# Editing a minibinder against a HicB family protein

The target is a HicB family protein from Yersiniaceae.

Target sequence: MMRNTIKIDGVTAVITFDPDIEMFRGEFLNLNGGADFYADSVEQLKKEGAISLKVFFDVCKEKEINPFKSFSGKVTTRLSPAYHEALVIASQATGHSINDLLNEGTQLVLKRYEYVI

Starting binder: METKEERREKFSELFQFLQKLQAVTIAYGYKEGKEKAEEVFEEKKKEAKKLFKEFFGDDPKLRKIFEKNLERIKEQIEEFFQ

Predicted structure:
């Protein structure tokens, strides 16, 4: 479960409380820019976020900028030697590639944290 | 003397201006580089400060909120561009 996130018009925002100004602060994930917003109550978070997001999308359209970050799907990681050996064995035993097994494992981990793709 | 609703409306208008300032500044950074984003930010910041003074005068609490928002936009320029 991703803590302190909400969806506004299909876009996920992380919400934090800023004690210096005593307001909630929202920041959208995965944008090619920023559409930060502030609200003095939980009720106002969605309203302020929607306004900010629309302003951002309108500017992106005018400037011909893709509003969303792109992700290639390519990730570089280092597995322990034991996990690497286990993946090779599992790949041979199941007939699934190591890539397939990693994608399935990723899906299970994300579901465990109540994150749906 | 302002009503509570009139003050909230002015606050909303100021924040909508700041939200547009943020979006335009970052867009210029993507199109023309960090230095252009900084230039646009400084221009728009002057306009925002003038608007703040016209709407709220020298209210120290609201000024603190306002200045904090400007500084966060400046920090985002550093975050998104090198």
């Amino acid at each position: 479960m991703m803590r302190n996130t909400i969806k506004i018009d299909g876009v996920t925002a992380v919400i934090t409380f800023d004690p210096d100004i005593e307001m909630f602060r929202g920041e959208f994930l995965n944008l090619n820019g920023g559409a930060d917003f502030y609200a003095d109550s939980v009720e106002q978070l969605k309203k302020e976020g929607a306004i900010s997001l629309k302003v951002f999308f309108d500017v992106c359209k005018e400037k011909e900028i893709n509003p969303f970050k792109s992700f290639s799907g390519k990730v570089t990681t280092r597995l322990s030697p034991a996990y690497h050996e286990a993946l090779v064995i599992a790949s041979q035993a199941t007939g699934h590639s190591i890539n397939d097994l990693l994608n399935e494992g990723t899906q299970l981990v994300l579901k465990r944290y109540e994150y749906v793709i | 003397m302002e009503t509570k609703e009139e003050r909230r409306e002015k606050f909303s208008e100021l924040f909508q201006f700041l939200q547009k300032l943020q979006a335009v500044t970052i867009a210029y950074g993507y199109k023309e580089g960090k230095e252009k984003a900084e230039e646009v930010f400084e221009e728009k910041k002057k306009e925002a400060k003038k608007l703040f003074k016209e709407f709220f005068g020298d209210d120290p609490k609201l000024r603190k909120i306002f200045e904090k928002n400007l500084e966060r936009i400046k920090e985002q320029i550093e975050e998104f561009f090198q």

Every structure and binding effect described here is computed, not measured.

## 1. What does changing binder arginine 8 to asparagine do?

Predicted binding is reduced. Arg8, in the binder's first helix, forms a salt bridge with target Asp40. The edited binder cannot be placed reliably, so the cause is uncertain, and the starting design remains the incumbent.

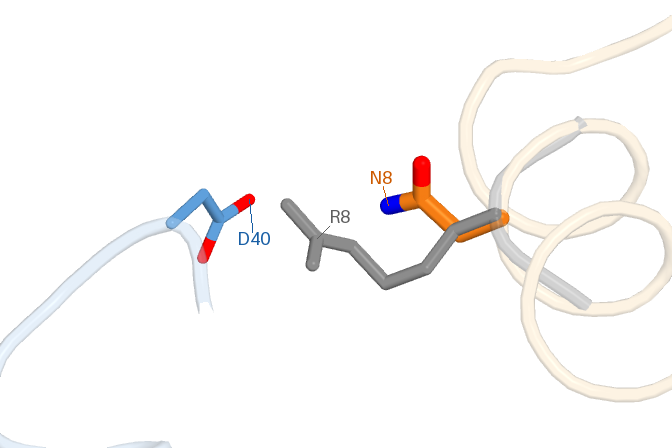
Arginine 8 (gray) to asparagine (orange), overlaid on the earlier pose beside target Asp40 (blue). In every panel, a dashed line is a polar contact in that particular model; the discussion ignores those that don't recur across predictions.

## 2. What about arginine 8 to glutamine, glutamine 22 to arginine and asparagine 69 to aspartate?

Predicted binding is greatly improved, and this design becomes the incumbent. In a shifted pose, Gln8 hydrogen-bonds to the backbone of target Tyr38 and Asp40. Arg22 replaces a backbone hydrogen bond to target Asp36 with a salt bridge, while Asp69, in the third helix, pairs with target Arg25 and hydrogen-bonds to Tyr38. Better charge matching plausibly helps, though no edit is isolated.

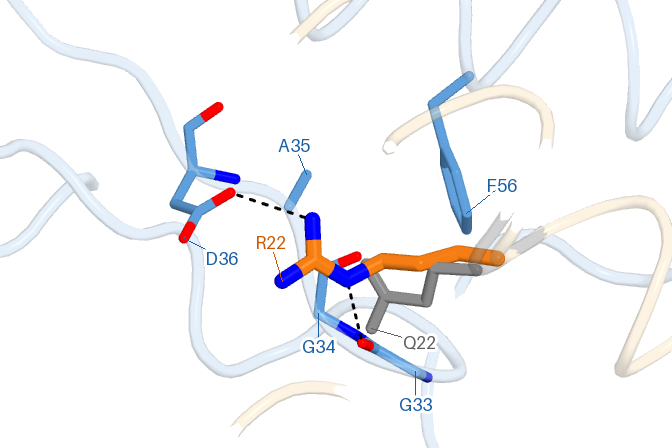
Glutamine 22 to arginine, overlaid in the new pose near target Gly33, Gly34 and Asp36.

## 3. How do phenylalanine 15 to lysine, glutamine 16 to histidine and isoleucine 26 to histidine fare?

They improve predicted binding and are carried forward. Lys15 keeps phenylalanine's contact with target Tyr38, while His16 and His26 add hydrogen bonds to target Glu48 and the Asn32 backbone, respectively. Binder Arg22 also reaches target Glu27. These polar gains may outweigh the contacts that binder Gln8 loses.

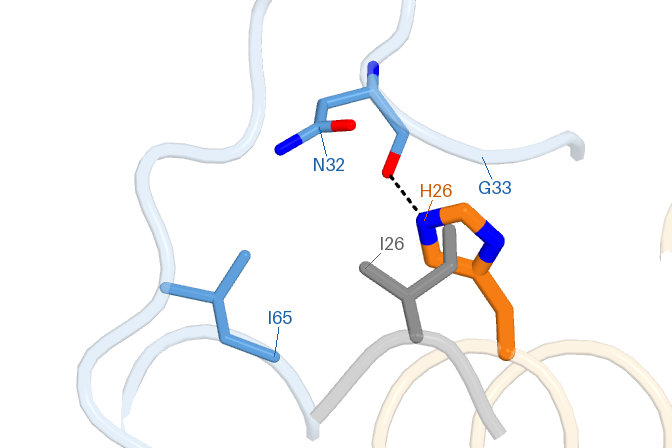
Isoleucine 26 to histidine, with target Asn32, Gly33 and Ile65.

## 4. What follows from arginine 22 to glutamine, histidine 26 to phenylalanine and glutamine 76 to glutamate?

Modelled binding is reduced. Gln22 gives up the salt bridges to target Glu27 and Asp36, and Phe26 loses the hydrogen bond to target Asn32. Glu76 pairs with target Arg25 but approaches those same acids, which may repel it.

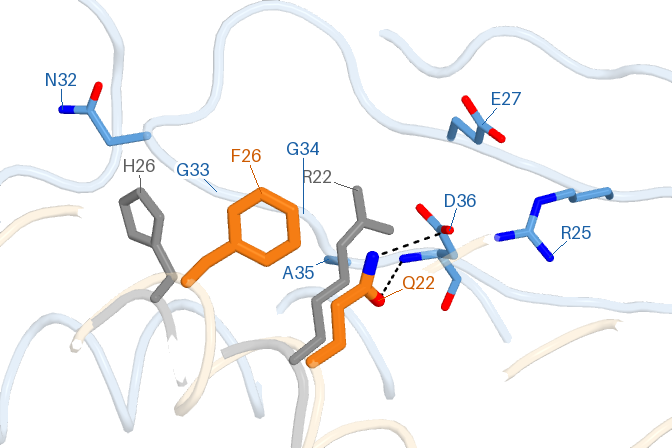
Arginine 22 to glutamine and histidine 26 to phenylalanine, near target Glu27, Asn32 and Asp36.

## 5. What about phenylalanine 11 to lysine, histidine 16 to glutamine and glutamine 76 to asparagine?

Together they sharply reduce predicted binding. Position 11 lets go of target Met23 and Tyr38, and position 16 of target Glu48 and Ile51. The shorter Asn76 only grazes target Gly34, whose backbone glutamine bonds to. Any of these losses could contribute.

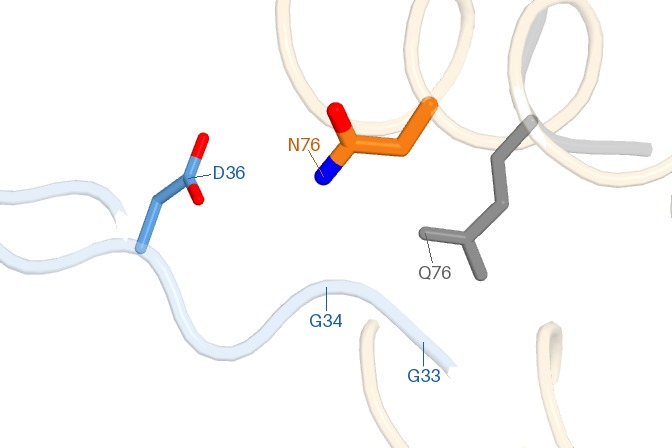
Glutamine 76 to asparagine, with target Gly33, Gly34 and Asp36.

## 6. How do glutamine 19 to serine, arginine 22 to asparagine and arginine 72 to aspartate fare?

Expected binding is greatly reduced, and no dependable pose emerges. In the incumbent, Gln19 and Arg22 both engage target Asp36, while Arg72 hydrogen-bonds to target Tyr38. Shorter side chains may fail to reach these partners.

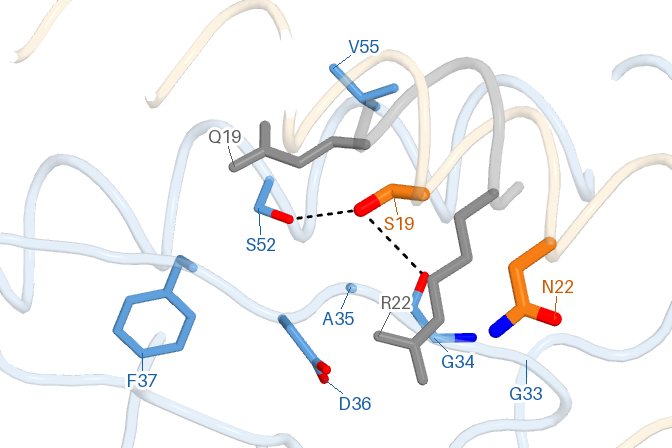
Glutamine 19 to serine and arginine 22 to asparagine, near target Gly34, Asp36 and Ser52.

## 7. What does alanine 27 to valine do?

This edit alone greatly reduces predicted binding. Ala27 rests against target Lys63; valine also touches target Val59 and Ile65, while binder Arg72 loses its hydrogen bond to target Tyr38. The branched side chain may crowd a snug site, and it suits a helix less well than alanine.

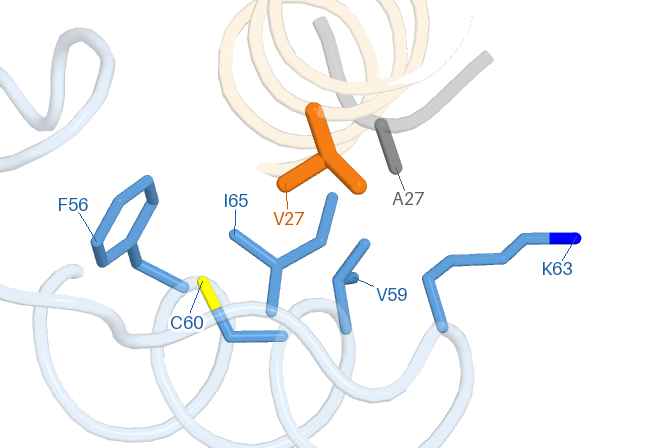
Alanine 27 to valine, among target Val59, Lys63 and Ile65.

## 8. What comes of glutamine 19 to methionine?

Predicted binding is essentially unchanged, so the incumbent keeps Gln19. Methionine gives up a hydrogen bond to the target's Asp36 backbone and lies against its Glu48, Ile51 and Ser52. Broader packing may offset the lost bond.

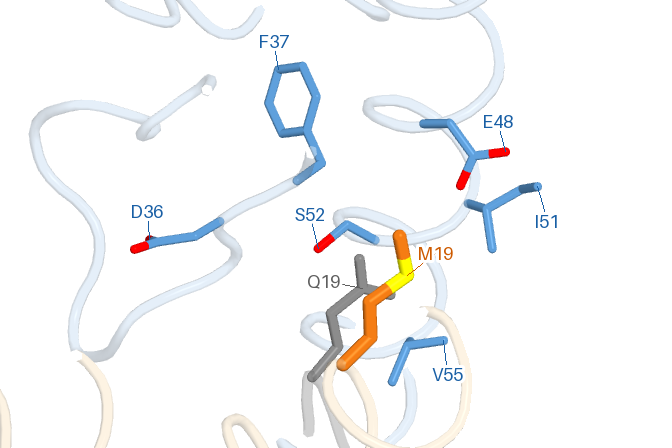
Glutamine 19 to methionine, with target Asp36, Glu48, Ile51 and Ser52.

## 9. What about lysine 31 to arginine, isoleucine 65 to valine and aspartate 69 to lysine?

The result is a large reduction in predicted binding. Arg31 keeps the backbone hydrogen bond to target Lys63 but leaves target Ile65. Target Tyr38 loses its hydrogen bond to binder position 69 and its contacts with positions 11, 15 and 65. Uncovering that ring may be costly.

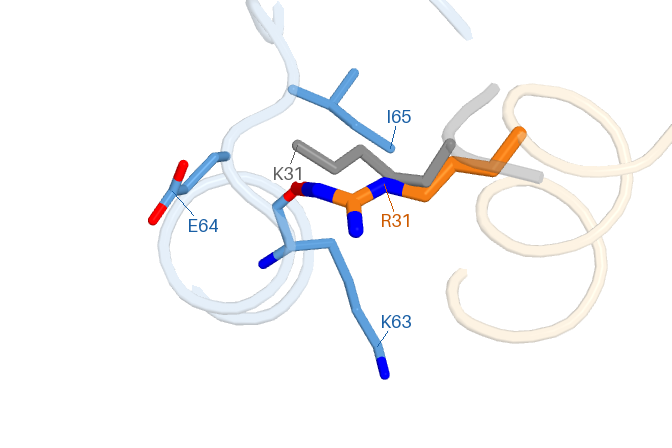
Lysine 31 to arginine, beside target Lys63, Glu64 and Ile65.

## 10. How does arginine 22 to aspartate fare?

Computed binding is greatly reduced, with no trustworthy pose. Arg22 bridges target Glu27 and Asp36 despite the target's nearby Arg25. A short acid there probably turns attraction into repulsion.

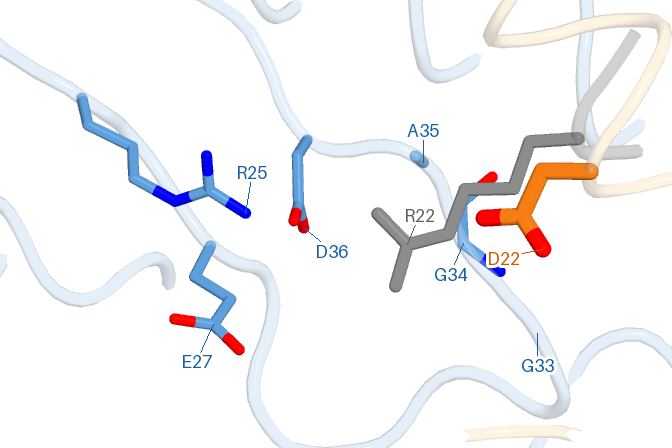
Arginine 22 to aspartate, near target Arg25, Glu27 and Asp36.

## 11. What follows from lysine 20 to tyrosine, aspartate 69 to asparagine and glutamine 76 to glutamate?

These edits reduce predicted binding. Tyr20 covers target Val55 and Val59, as lysine does. However, Asn69 only brushes target Tyr38, and Glu76 disengages from target Gly33 and Gly34, suggesting a loosened third helix.

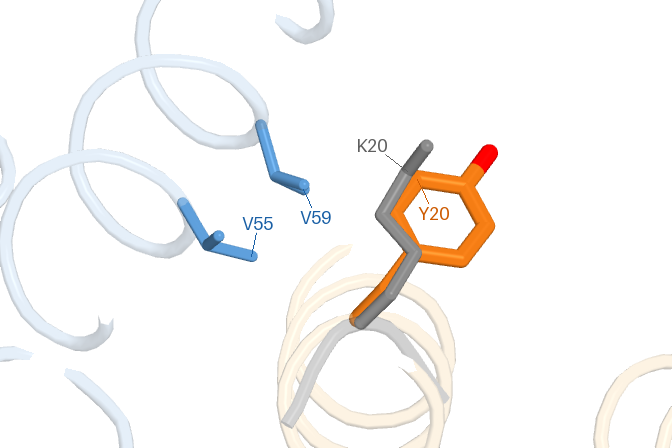
Lysine 20 to tyrosine, with target Val55 and Val59.

## 12. What about phenylalanine 11 to tyrosine, alanine 27 to isoleucine and arginine 72 to tyrosine?

Predicted binding is steeply reduced, and the binder's placement is uncertain. Phe11 and Arg72 both contact target Tyr38 in the incumbent. Isoleucine may crowd the site beside target Lys63, as suspected for valine, but the edits cannot be separated.

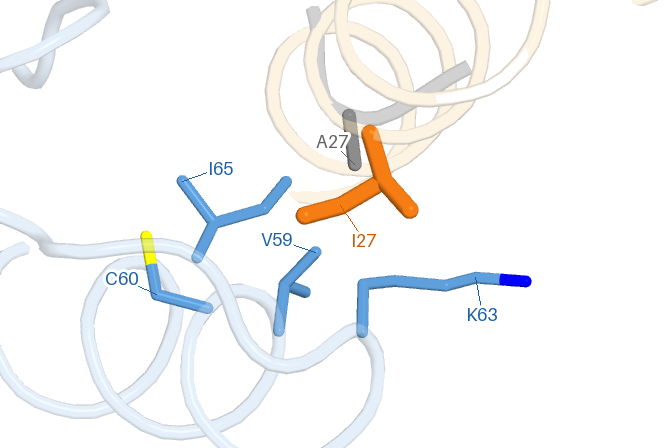
Alanine 27 to isoleucine, overlaid on the earlier pose near target Val59, Lys63 and Ile65.

## 13. How do tyrosine 30 to valine, arginine 72 to glutamate and glutamine 76 to glutamate fare?

Binding is predicted to be reduced. Val30 retains target Ile65 but loses Asn32. Glu72 finds no lasting partner, although its charge complements target Arg25, which the original arginine lies against. Glu76 sits near target Glu27, probably unfavorably.

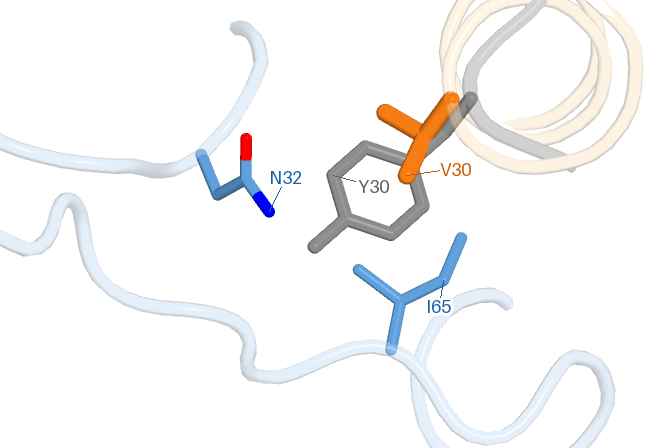
Tyrosine 30 to valine, with target Asn32 and Ile65.

## 14. What does tyrosine 30 to glutamine do?

Predicted binding is improved, making this the incumbent. Gln30 preserves contact with target Ile65 and hydrogen-bonds to target Asn32, which tyrosine simply leans on. New hydrogen bonds also link binder Ser12 to target Glu48 and binder Gln19 to the target's Gly34 backbone. An amide seems to suit this polar loop.

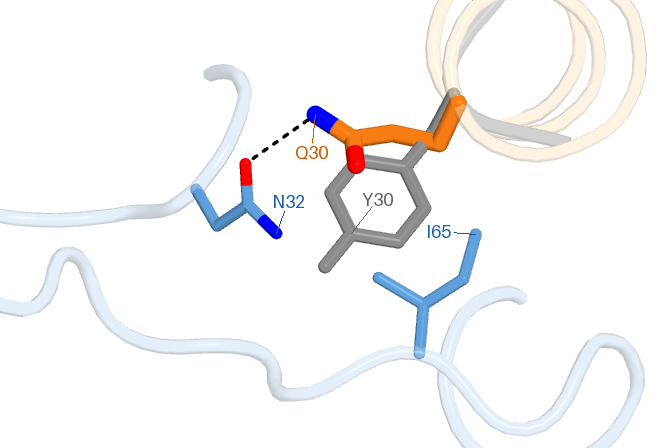
Tyrosine 30 to glutamine, with target Asn32 and Ile65.

## 15. What about glutamine 30 to leucine, lysine 31 to tyrosine and arginine 72 to tryptophan?

Modelled binding is greatly reduced, without a reliable pose. The original residues hydrogen-bond to target Asn32, the Lys63 backbone and Tyr38, respectively. Leucine's side chain cannot do so, and the bulky rings may fit poorly.

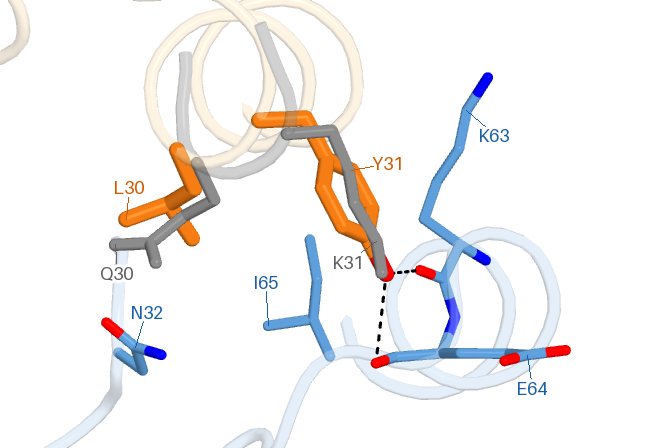
Lysine 31 to tyrosine and glutamine 30 to leucine, near target Asn32, Lys63 and Ile65.

## 16. What comes of lysine 15 to methionine?

Predicted binding is strongly reduced, and no convincing complex forms. Lys15 lies against target Tyr38, as phenylalanine does in earlier designs. Methionine could plausibly do likewise, so the contacts do not explain this result.

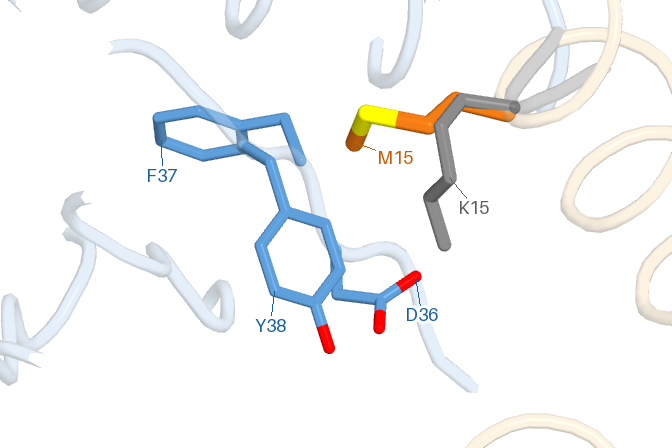
Lysine 15 to methionine, overlaid on the earlier pose beside target Asp36, Phe37 and Tyr38.

## 17. How do valine 24 to aspartate, histidine 26 to tyrosine and tyrosine 28 to glutamate fare?

They greatly reduce expected binding, and the pose shifts. Asp24 scarcely reaches valine's nonpolar partner, target Val59, and Tyr26 loses histidine's hydrogen bonds to target Asn32 and Gly33. A new salt bridge from Glu28 to target Lys63 apparently cannot compensate.

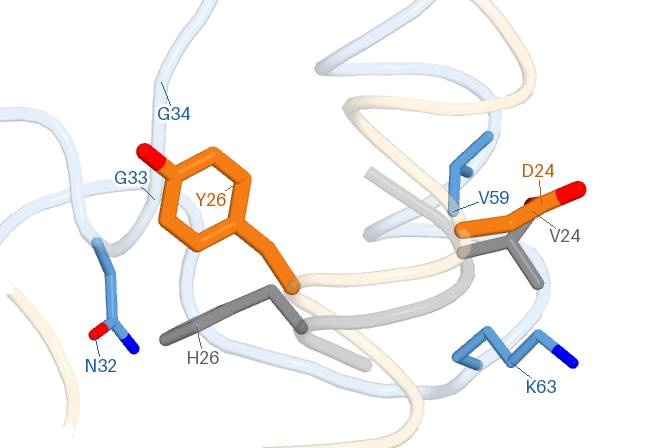
Histidine 26 to tyrosine and valine 24 to aspartate, near target Asn32, Gly33 and Val59.

## 18. What follows from arginine 22 to glutamate, lysine 31 to methionine and phenylalanine 80 to asparagine?

Predicted binding is greatly reduced. Glu22 places an acid beside target Asp36, Met31 loses the backbone hydrogen bond to target Lys63, and Asn80 abandons target Asn32, Gly33 and Lys69. Charge reversal probably contributes, as with aspartate at position 22.

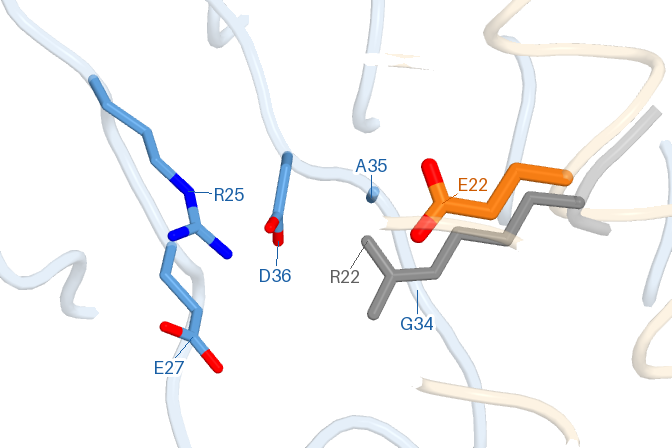
Arginine 22 to glutamate, near target Arg25, Glu27 and Asp36.

## The best design and what this target wants

Design 14 is best overall, with predicted binding greatly improved over the start. Its retained edits give Gln8, Lys15, His16, Arg22, His26, Gln30 and Asp69.

Final binder: METKEERQEKFSELKHFLQKLRAVTHAYGQKEGKEKAEEVFEEKKKEAKKLFKEFFGDDPKLRKIFEKDLERIKEQIEEFFQ

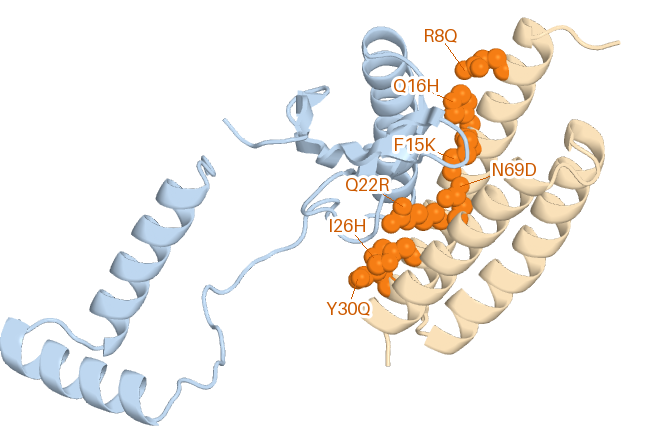
The final complex, with the target pale blue, the binder pale orange and side chains changed from the start as orange spheres.

The predictions favor an interface carried by the binder's first and third helices. Single edits give the clearest preferences: positive Arg22 facing target Glu27 and Asp36, small Ala27 against target Lys63, polar Gln30 beside target Asn32, and lysine over methionine at position 15. Position 19 accepts glutamine or methionine.

Combined edits more tentatively support hydrogen bonding from His16 to target Glu48, and from His26 and Gln76 to the target's Asn32–Gly34 loop. They also favor surrounding target Tyr38 with the binder's nonpolar Phe11 and Ile65 and its hydrogen-bonding Asp69 and Arg72.

The predictions disfavor acids at position 22, and possibly 76, along with branched side chains at 27 and hydrophobic replacements for the residues that hydrogen-bond to the target's loop.